# Side-chain edits to a minibinder against an antirestriction protein

The target was an antirestriction protein from Gammaproteobacteria, and the binder was a helical design of 70 residues. All structures and outcomes here were predicted by computation, and none was measured in an assay.

Target sequence: MITLAIRSPEELAELKGYSVQFESKIQTLNTDDCPITGIFKLFYEQNVFNVAKISDDYTGGQWKLDQGFWLLDSDQCFIVGNPNAMRNESLDAKSFSMFCSISALNILAWHYHNKGFSNLANLAIYGYHRACTQLEFENDVKVDVIRSLLD

Starting design: SSESEVARLFREDHEEAVRVVERLIEQGFGKEFEEKKKTEEFKFIKEFVKERGYNFSEIEVLAILLMFVR

In silico complex, binder last:
């Protein structure tokens, strides 16, 4: 059984504040006044699609950015191999989407770090940690499975 | 309108990427960048920024490729 970390009310309020700031910053990537920020959003989305391809059930679909996650609009379940647990997992679309988004942010963080673009690396790291913390507040998502897959 | 914090961070990293591209060309890797201009990724980025009212130089577009693509 995986035990969730206990967080103080002050720590949780701060983390929620980071989540709101990250979503606001990501939403500005859609403006016409800075095309480079729009390219980051597309690169984030493209990495989400690449992670999604690890499931043979994924054949595309409509994704939208919601609260910093790329979410797939689907009623389908997705089988994902879990090498850490030596089994296959079945994820609903929201759980699958959150796994893909968190994995993509980790990929972006390493990509920018390896390229020496520390501002973008720090943004991706911030987004990754916010997303992992957000899992603690999700009631309709397979949080334990997602964590096992991310290990 | 004012530049957001995220847009500023991207612009700063883009400016650094421009300097990296310029340095690599001076070091003799210009032919590699000529090949990158033929890629679908280069063409997409060039059209993407142009559609948004920006007229980036080829070096500035190559810098975006460096930031976002291999």
């Amino acid at each position: 059984m995986i035990t969730l970390a206990i967080r103080s009310p002050e720590e949780l309020a701060e983390l929620k504040g980071y989540s709101v700031q990250f979503e606001s910053k990501i939403q500005t990537l859609n403006t016409d006044d800075c095309p480079i920020t729009g390219i980051f959003k597309l690169f984030y989305e493209q990495n989400v699609f690449n992670v999604a391809k690890i499931s043979d059930d994924y054949t595309g679909g409509q994704w939208k950015l919601d609260q910093g996650f790329w979410l797939l609009d689907s009623d389908q379940c997705f089988i994902v191999g879990n090498p850490n647990a030596m089994r296959n997992e079945s994820l609903d679309a929201k759980s699958f989407s959150m796994f893909c988004s968190i994995s993509a942010l980790n990929i972006l963080a390493w990509h920018y770090h390896n390229k020496g673009f520390s501002n973008l690396a720090n943004l991706a790291i911030y987004g990754y940690h916010r997303a992992c913390t957000q899992l603690e507040f999700e009631n309709d998502v397979k949080v334990d499975v997602i964590r096992s897959l991310l290990d | 309108s004012s530049e957001s914090e995220v847009a500023r961070l991207f612009r700063e990293d883009h400016e650094e990427a421009v300097r990296v591209v310029e340095r690599l060309i001076e070091q003799g890797f210009g032919k590699e960048f000529e090949e990158k201009k033929k890629t679908e990724e280069f063409k997409f980025i060039k059209e993407f920024v142009k559609e948004r009212g920006y007229n980036f130089s080829e070096i500035e577009v190559l810098a975006i490729l460096l930031m976002f693509v291999r």

In binder helix 1, Phe10 lay against a hydrophobic patch around target Ile36 and Leu120, while Asp13 hydrogen-bonded to target Asn119 and Leu120. Helix 3 and the following loop covered target Pro35, Gly38, Ile39 and Leu42. Helix 4 met target Phe117 and set its own Phe68 among target Ile36, Ile39, Phe40, Phe43 and Tyr112.

Each candidate was built from the incumbent, the best design at that point, and compared with it.

## 1. F10L

Replacing phenylalanine with leucine in helix 1 gave a candidate that ranked better, and F10L was carried forward. Leu10 still met target Ile36, Thr37 and Leu120, gave up Phe40 and Leu123, and picked up Asn119. Elsewhere, binder Phe68 reached target Leu120, and binder Tyr54 gained hydrogen bonds to the target backbone. The smaller side chain may have let neighbouring parts of the binder settle more comfortably.

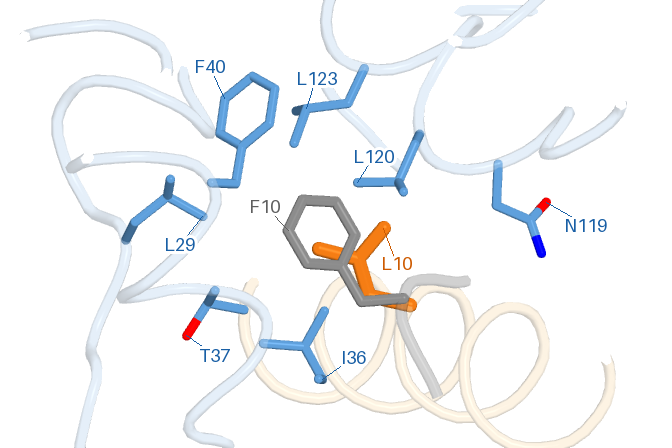
F10L, with the old side chain in gray, the new one in orange, and target residues including Ile36, Phe40 and Leu120 in blue. Each close-up shows one of several predicted models, with close polar atoms joined by dashes; the discussion ignores those that don't recur across predictions.

## 2. L10I

The L10I candidate ranked far worse than the incumbent. Leu10 had rested against target Ile36, Thr37, Asn119 and Leu120, but with isoleucine the binder could not be placed reliably. The two residues are hydrophobic isomers, which suggested a problem of shape: isoleucine branches next to the backbone and is less accommodating in a helix.

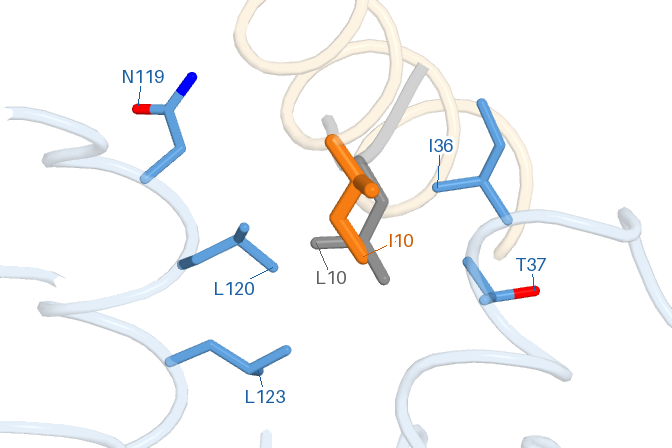
L10I beside target Ile36, Thr37, Asn119 and Leu120.

## 3. L10M

With L10M the design ranked lower, so leucine stayed. Met10 lost target Asn119 and extended to Phe40 and Leu123, as phenylalanine had, while binder Met67 and Phe68 both lost target Leu120. A longer reach from position 10 apparently came at the expense of helix 4's packing.

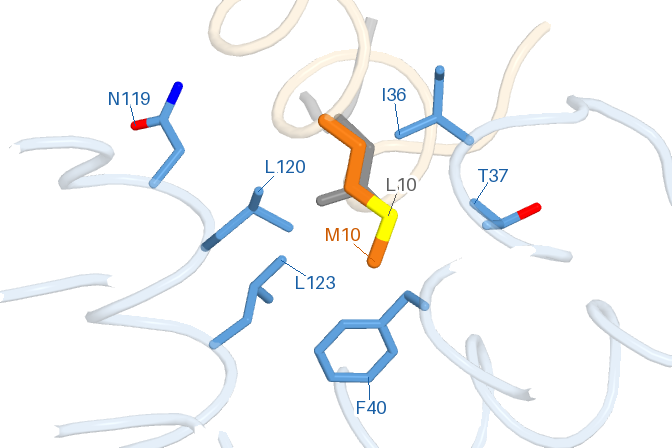
L10M among target Ile36, Phe40, Leu120 and Leu123.

## 4. I64K

I64K, in helix 4, ranked far lower. Binder Ile64 had nestled against target Ile36 and Ile39, and the lysine version yielded no dependable complex. Those target side chains offer nothing to compensate a charge, so burying lysine there was probably costly.

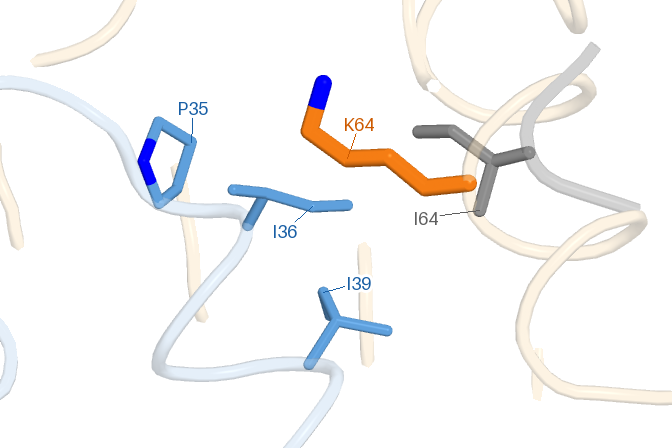
I64K next to target Pro35, Ile36 and Ile39.

## 5. Y54I and M67Y

The loop edit Y54I and the helix 4 edit M67Y together ranked far worse. Binder Tyr54 had covered target Pro35 and hydrogen-bonded to the backbone of Asp32 and Cys34, while binder Met67 had lain against target Phe117 and Leu120. The candidate's placement was uncertain. Isoleucine lacks tyrosine's hydroxyl, and a rigid ring may have crowded the methionine site, but the two effects could not be separated.

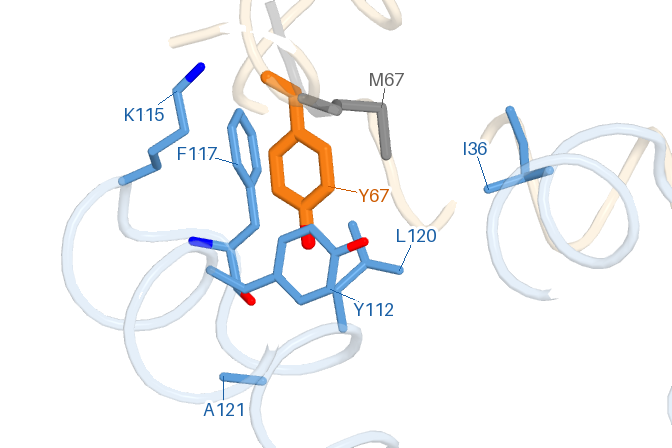
M67Y laid onto the earlier design's pose, near target Tyr112, Phe117 and Leu120.

## 6. A17M and F44R

A much lower ranking followed A17M in helix 1 with F44R in helix 3. Binder Ala17 had touched target Phe117, and binder Phe44 had covered target Leu42. No trustworthy arrangement emerged after the edits. Extra bulk at the first site, a charge at the second, or both could have been responsible.

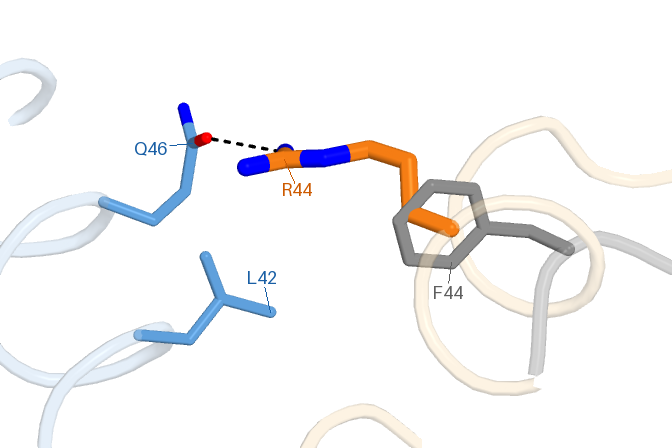
F44R beside target Leu42 and Gln46.

## 7. D13K

Reversing a charge in helix 1 with D13K left the candidate ranked far worse. Binder Asp13 had hydrogen-bonded to the backbone of target Asn119 and Leu120, and to the Asn119 side chain. With lysine there was no reliable binding mode. These target residues lie at the start of a helix, where exposed backbone NH groups suit a carboxylate, so a positive side chain unable to accept their hydrogen bonds was a likely mismatch.

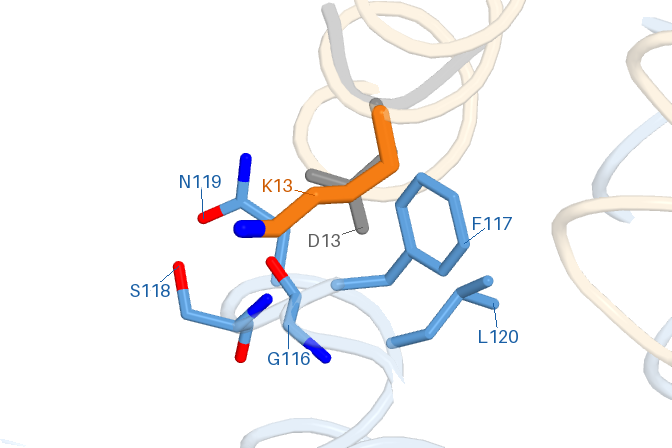
D13K laid onto the earlier design's pose, by target Ser118, Asn119 and Leu120.

## 8. D13Y, R52S and F68L

This candidate combined D13Y, R52S and F68L, and ranked far lower. Its position on the target was unresolved. The edits removed the binder's hydrogen-bonding carboxylate at 13 and shrank Phe68, which had filled the site around target Phe40, Phe43 and Tyr112. Binder Arg52 had only grazed target Thr31, making it the least likely cause, though no edit was isolated.

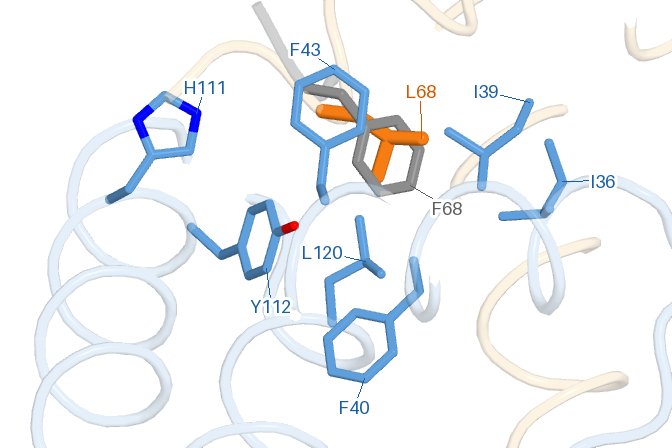
F68L laid onto the earlier design's pose, among target Ile39, Phe40, Phe43 and Tyr112.

## 9. V20I and F48Y

V20I in helix 1 and F48Y in helix 3 ranked far better as a pair, and both entered the incumbent. Binder Val20 had made no consistent contact, whereas the longer Ile20 reached target Phe117. Binder Tyr48 met target Gly38, Ile39 and Leu42 just as phenylalanine had. The gain came even though binder Tyr54 lost its hydrogen bonds to the target backbone. Added hydrophobic cover on Phe117 was a plausible reason, but neither edit was tried alone.

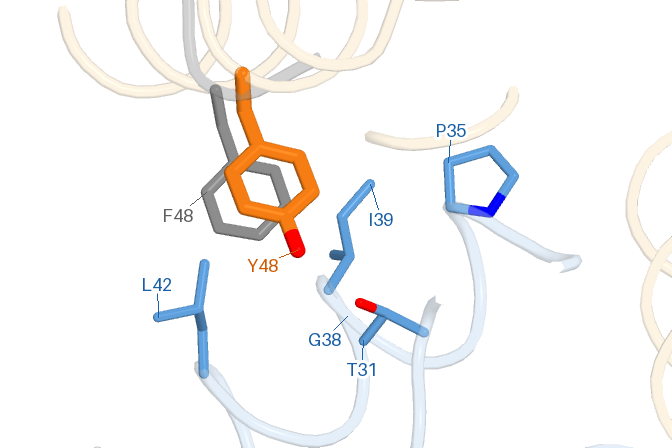
F48Y against target Gly38, Ile39 and Leu42.

## 10. L66Y

L66Y, in helix 4, ranked about level with the incumbent and was not kept. Like leucine, Tyr66 touched target Phe117 and hydrogen-bonded through its backbone to target Lys115, and it now also leaned on that lysine. A backbone bond needs no particular side chain, which may explain the tolerance.

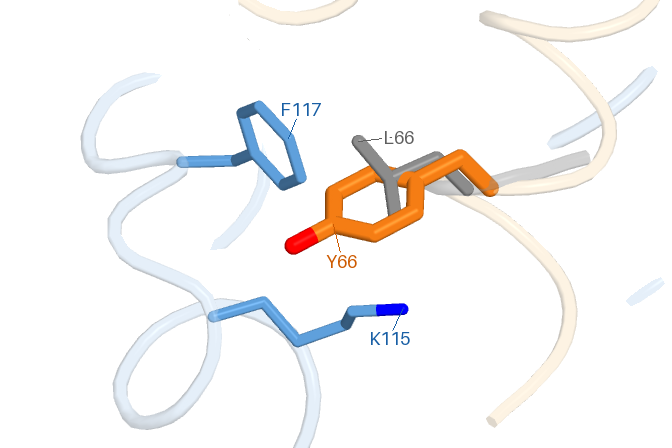
L66Y beside target Lys115 and Phe117.

## 11. D13N

Exchanging acid for amide through D13N produced a candidate that ranked far worse. Aspartate had bonded to the backbone of target Asn119 and Leu120, but asparagine gave no credible complex. Because the two are nearly the same size, the result pointed to a need for the negative charge or the carboxylate's paired acceptor oxygens.

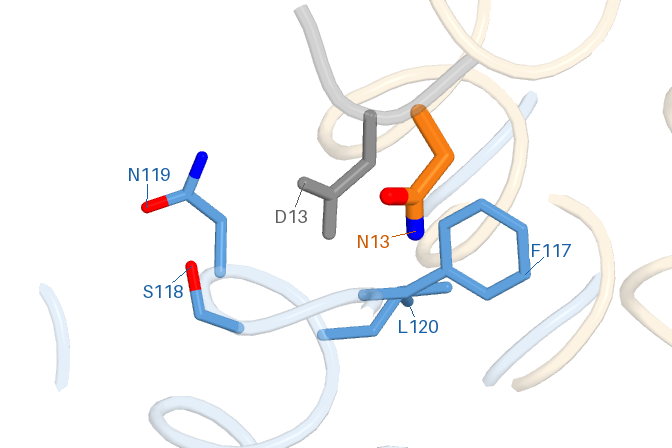
D13N laid onto the earlier design's pose, near target Phe117, Asn119 and Leu120.

## 12. L9M, F68Y and R70S

With L9M, F68Y and R70S, the design ranked much lower. In helix 1, Met9 kept target Asn119 but lost Tyr18 and Phe22. Binder Tyr68 retained only target Phe43 from its former packing and made a backbone hydrogen bond to target His111. The binder's terminal residue 70 remained marginal. A hydroxyl may have kept the ring at 68 out of its hydrophobic site, although the other edits could have contributed.

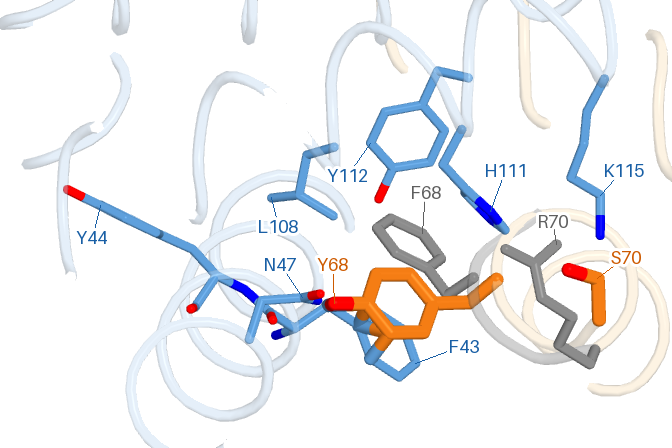
F68Y and R70S near target Phe43, His111, Tyr112 and Lys115.

## 13. E5Q and D13F

The helix 1 edits E5Q and D13F ranked far worse together. Binder Glu5 had merely brushed target Gln21, while binder Asp13 had held the backbone of target Asn119 and Leu120. The new complex was too uncertain to read. Given the single edits at position 13, loss of the carboxylate was the likelier cause.

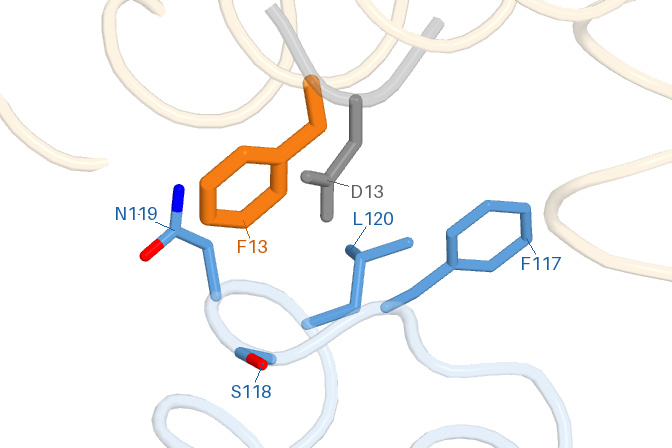
D13F by target Phe117, Ser118, Asn119 and Leu120.

## 14. M67Q

M67Q ranked far lower than the incumbent. Gln67 kept methionine's contacts with target Phe117 and Leu120 and added a backbone hydrogen bond to target His111, while helix 1 lost some packing on target Asp33 and Cys34. The contacts alone did not explain so large a drop. Shielding a polar amide from water between hydrophobic residues may have been the penalty.

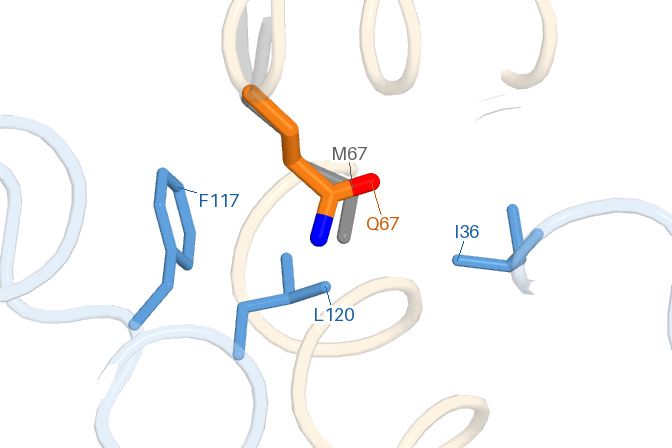
M67Q among target Ile36, Phe117 and Leu120.

## 15. D13E, Y48F and R70D

The combination of D13E, Y48F and R70D ranked higher and became the incumbent. Glu13 kept the hydrogen bonds to the backbone of target Asn119 and Leu120 and added the backbone of Ser118, giving up the bond to the Asn119 side chain. Binder Phe48 packed as tyrosine had. Binder Arg70 had scarcely met target His111, whereas Asp70 bonded through its backbone to target Lys115. Meanwhile binder Val69 lost its bond to that lysine, and binder Ile20 left target Phe117.

The longer carboxylate may have capped the target helix more fully, and an acid near Lys115 may have helped, but the credit could not be divided.

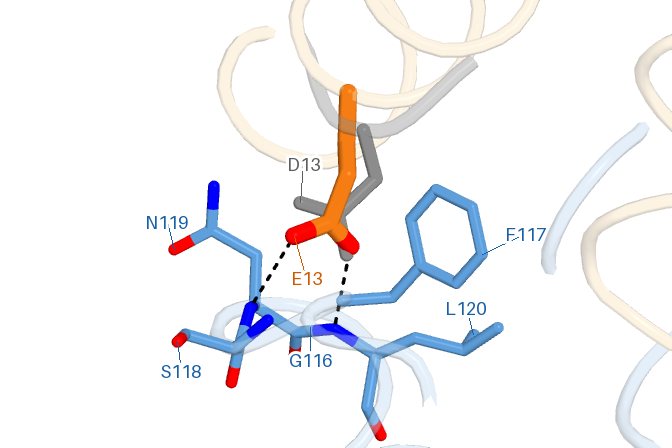
D13E beside target Phe117, Ser118, Asn119 and Leu120.

## 16. F68W

Enlarging the helix 4 ring with F68W made the design rank far worse. Phe68 had contacted target Ile36, Ile39, Phe40, Phe43, Tyr112 and Leu120. Trp68 held on to Phe43 alone and gained a backbone hydrogen bond to target His111. Tyrosine had behaved the same way, suggesting a pocket with little room for more than phenylalanine.

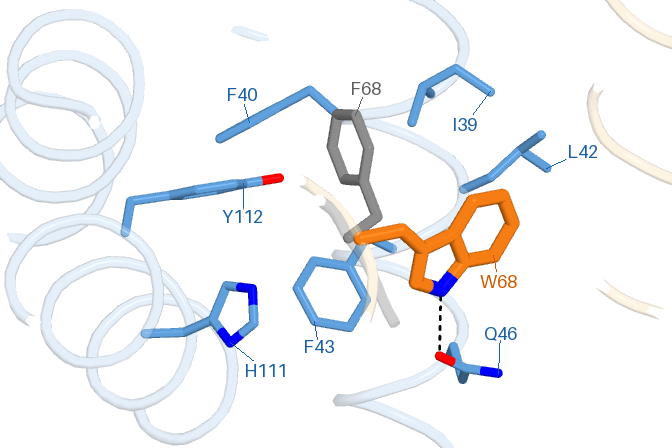
F68W near target Ile39, Phe40, Phe43, His111 and Tyr112.

## 17. E3K

Near the binder's N-terminus, E3K ranked worse. Glu3 had skimmed target Asp33, and Lys3 made similarly faint contact with target Gln21 and Ser24. Binder Ser4 lost its hydrogen bonds to target Asp33, and binder Glu5 lost its packing on target Gln21, so the effect probably ran through these neighbours.

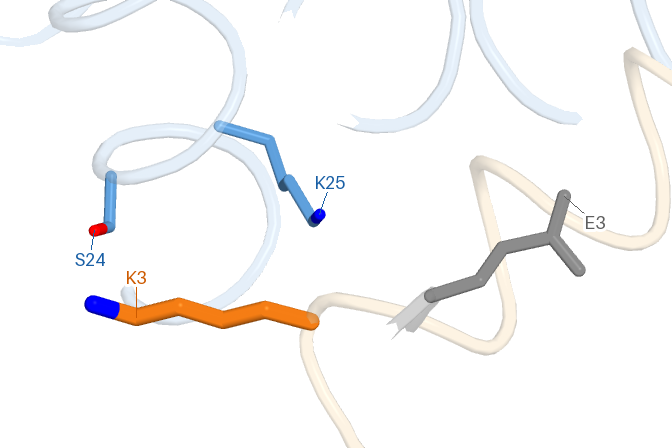
E3K, with the old binder laid onto the new pose, near target Ser24 and Lys25.

## 18. A7V and F56S

Pairing A7V in helix 1 with the loop edit F56S gave a far lower ranking. Ala7 had sat closely against target Asp33 and Cys34, but Val7 only brushed target Leu29, Cys34 and Thr37. Binder Ser56 lost phenylalanine's contact with target Pro35. The binder shifted, and its Ser4 no longer bonded to target Asp33. Crowding at 7 or lost hydrophobic cover at 56 could each have moved it.

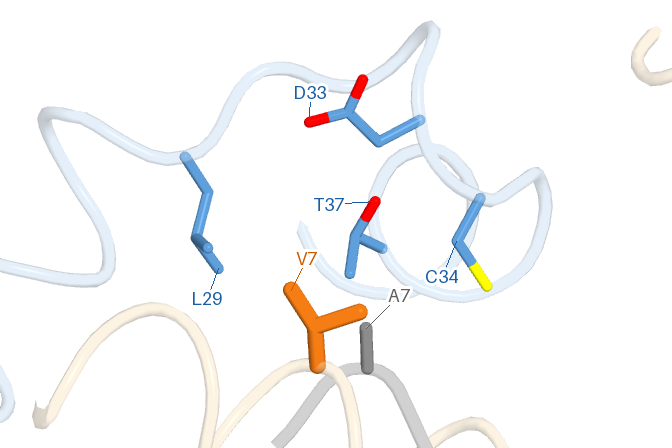
A7V beside target Leu29, Asp33, Cys34 and Thr37.

## The final design and what the target wants

Candidate 15 was the best overall and ranked far better than the start. It carried F10L, D13E, V20I and R70D, with position 48 back at phenylalanine.

Final sequence: SSESEVARLLREEHEEAVRIVERLIEQGFGKEFEEKKKTEEFKFIKEFVKERGYNFSEIEVLAILLMFVD

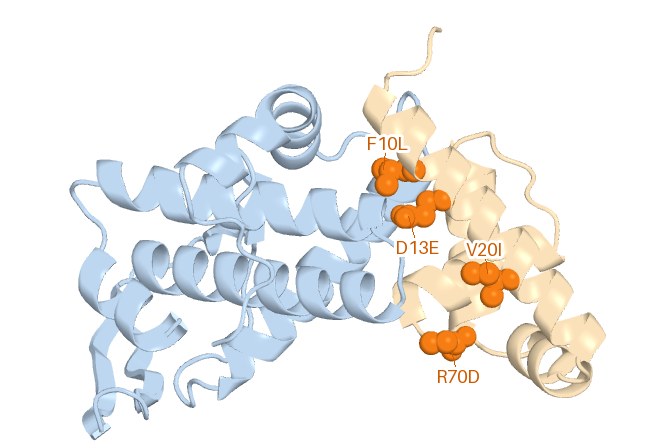
The whole final complex, with the target pale blue, the binder pale orange, and side chains that differ from the start as orange spheres.

The predictions favored a closely fitted hydrophobic face with an acidic anchor. At binder position 13 they called for aspartate or glutamate facing the backbone at the start of the target's Ser118 helix. Every candidate without that carboxylate ranked far lower.

Binder position 68 did best with phenylalanine, in the pocket around target Phe40, Phe43 and Tyr112. Position 10 preferred leucine to phenylalanine, methionine and especially isoleucine. The predictions also favored nonpolar Ile64 against target Ile36 and Ile39, and Met67 against target Phe117 and Leu120.

Support for small residues at binder positions 7 and 17, isoleucine at 20, aromatics at 44, 48, 54 and 56, and aspartate at 70 was less direct, since it came from combined edits. Position 66 accepted leucine or tyrosine. For predicted binding, the changes to avoid were charge or polarity in the hydrophobic face, a larger ring at 68, lysine at 3, and loss of the acid at 13.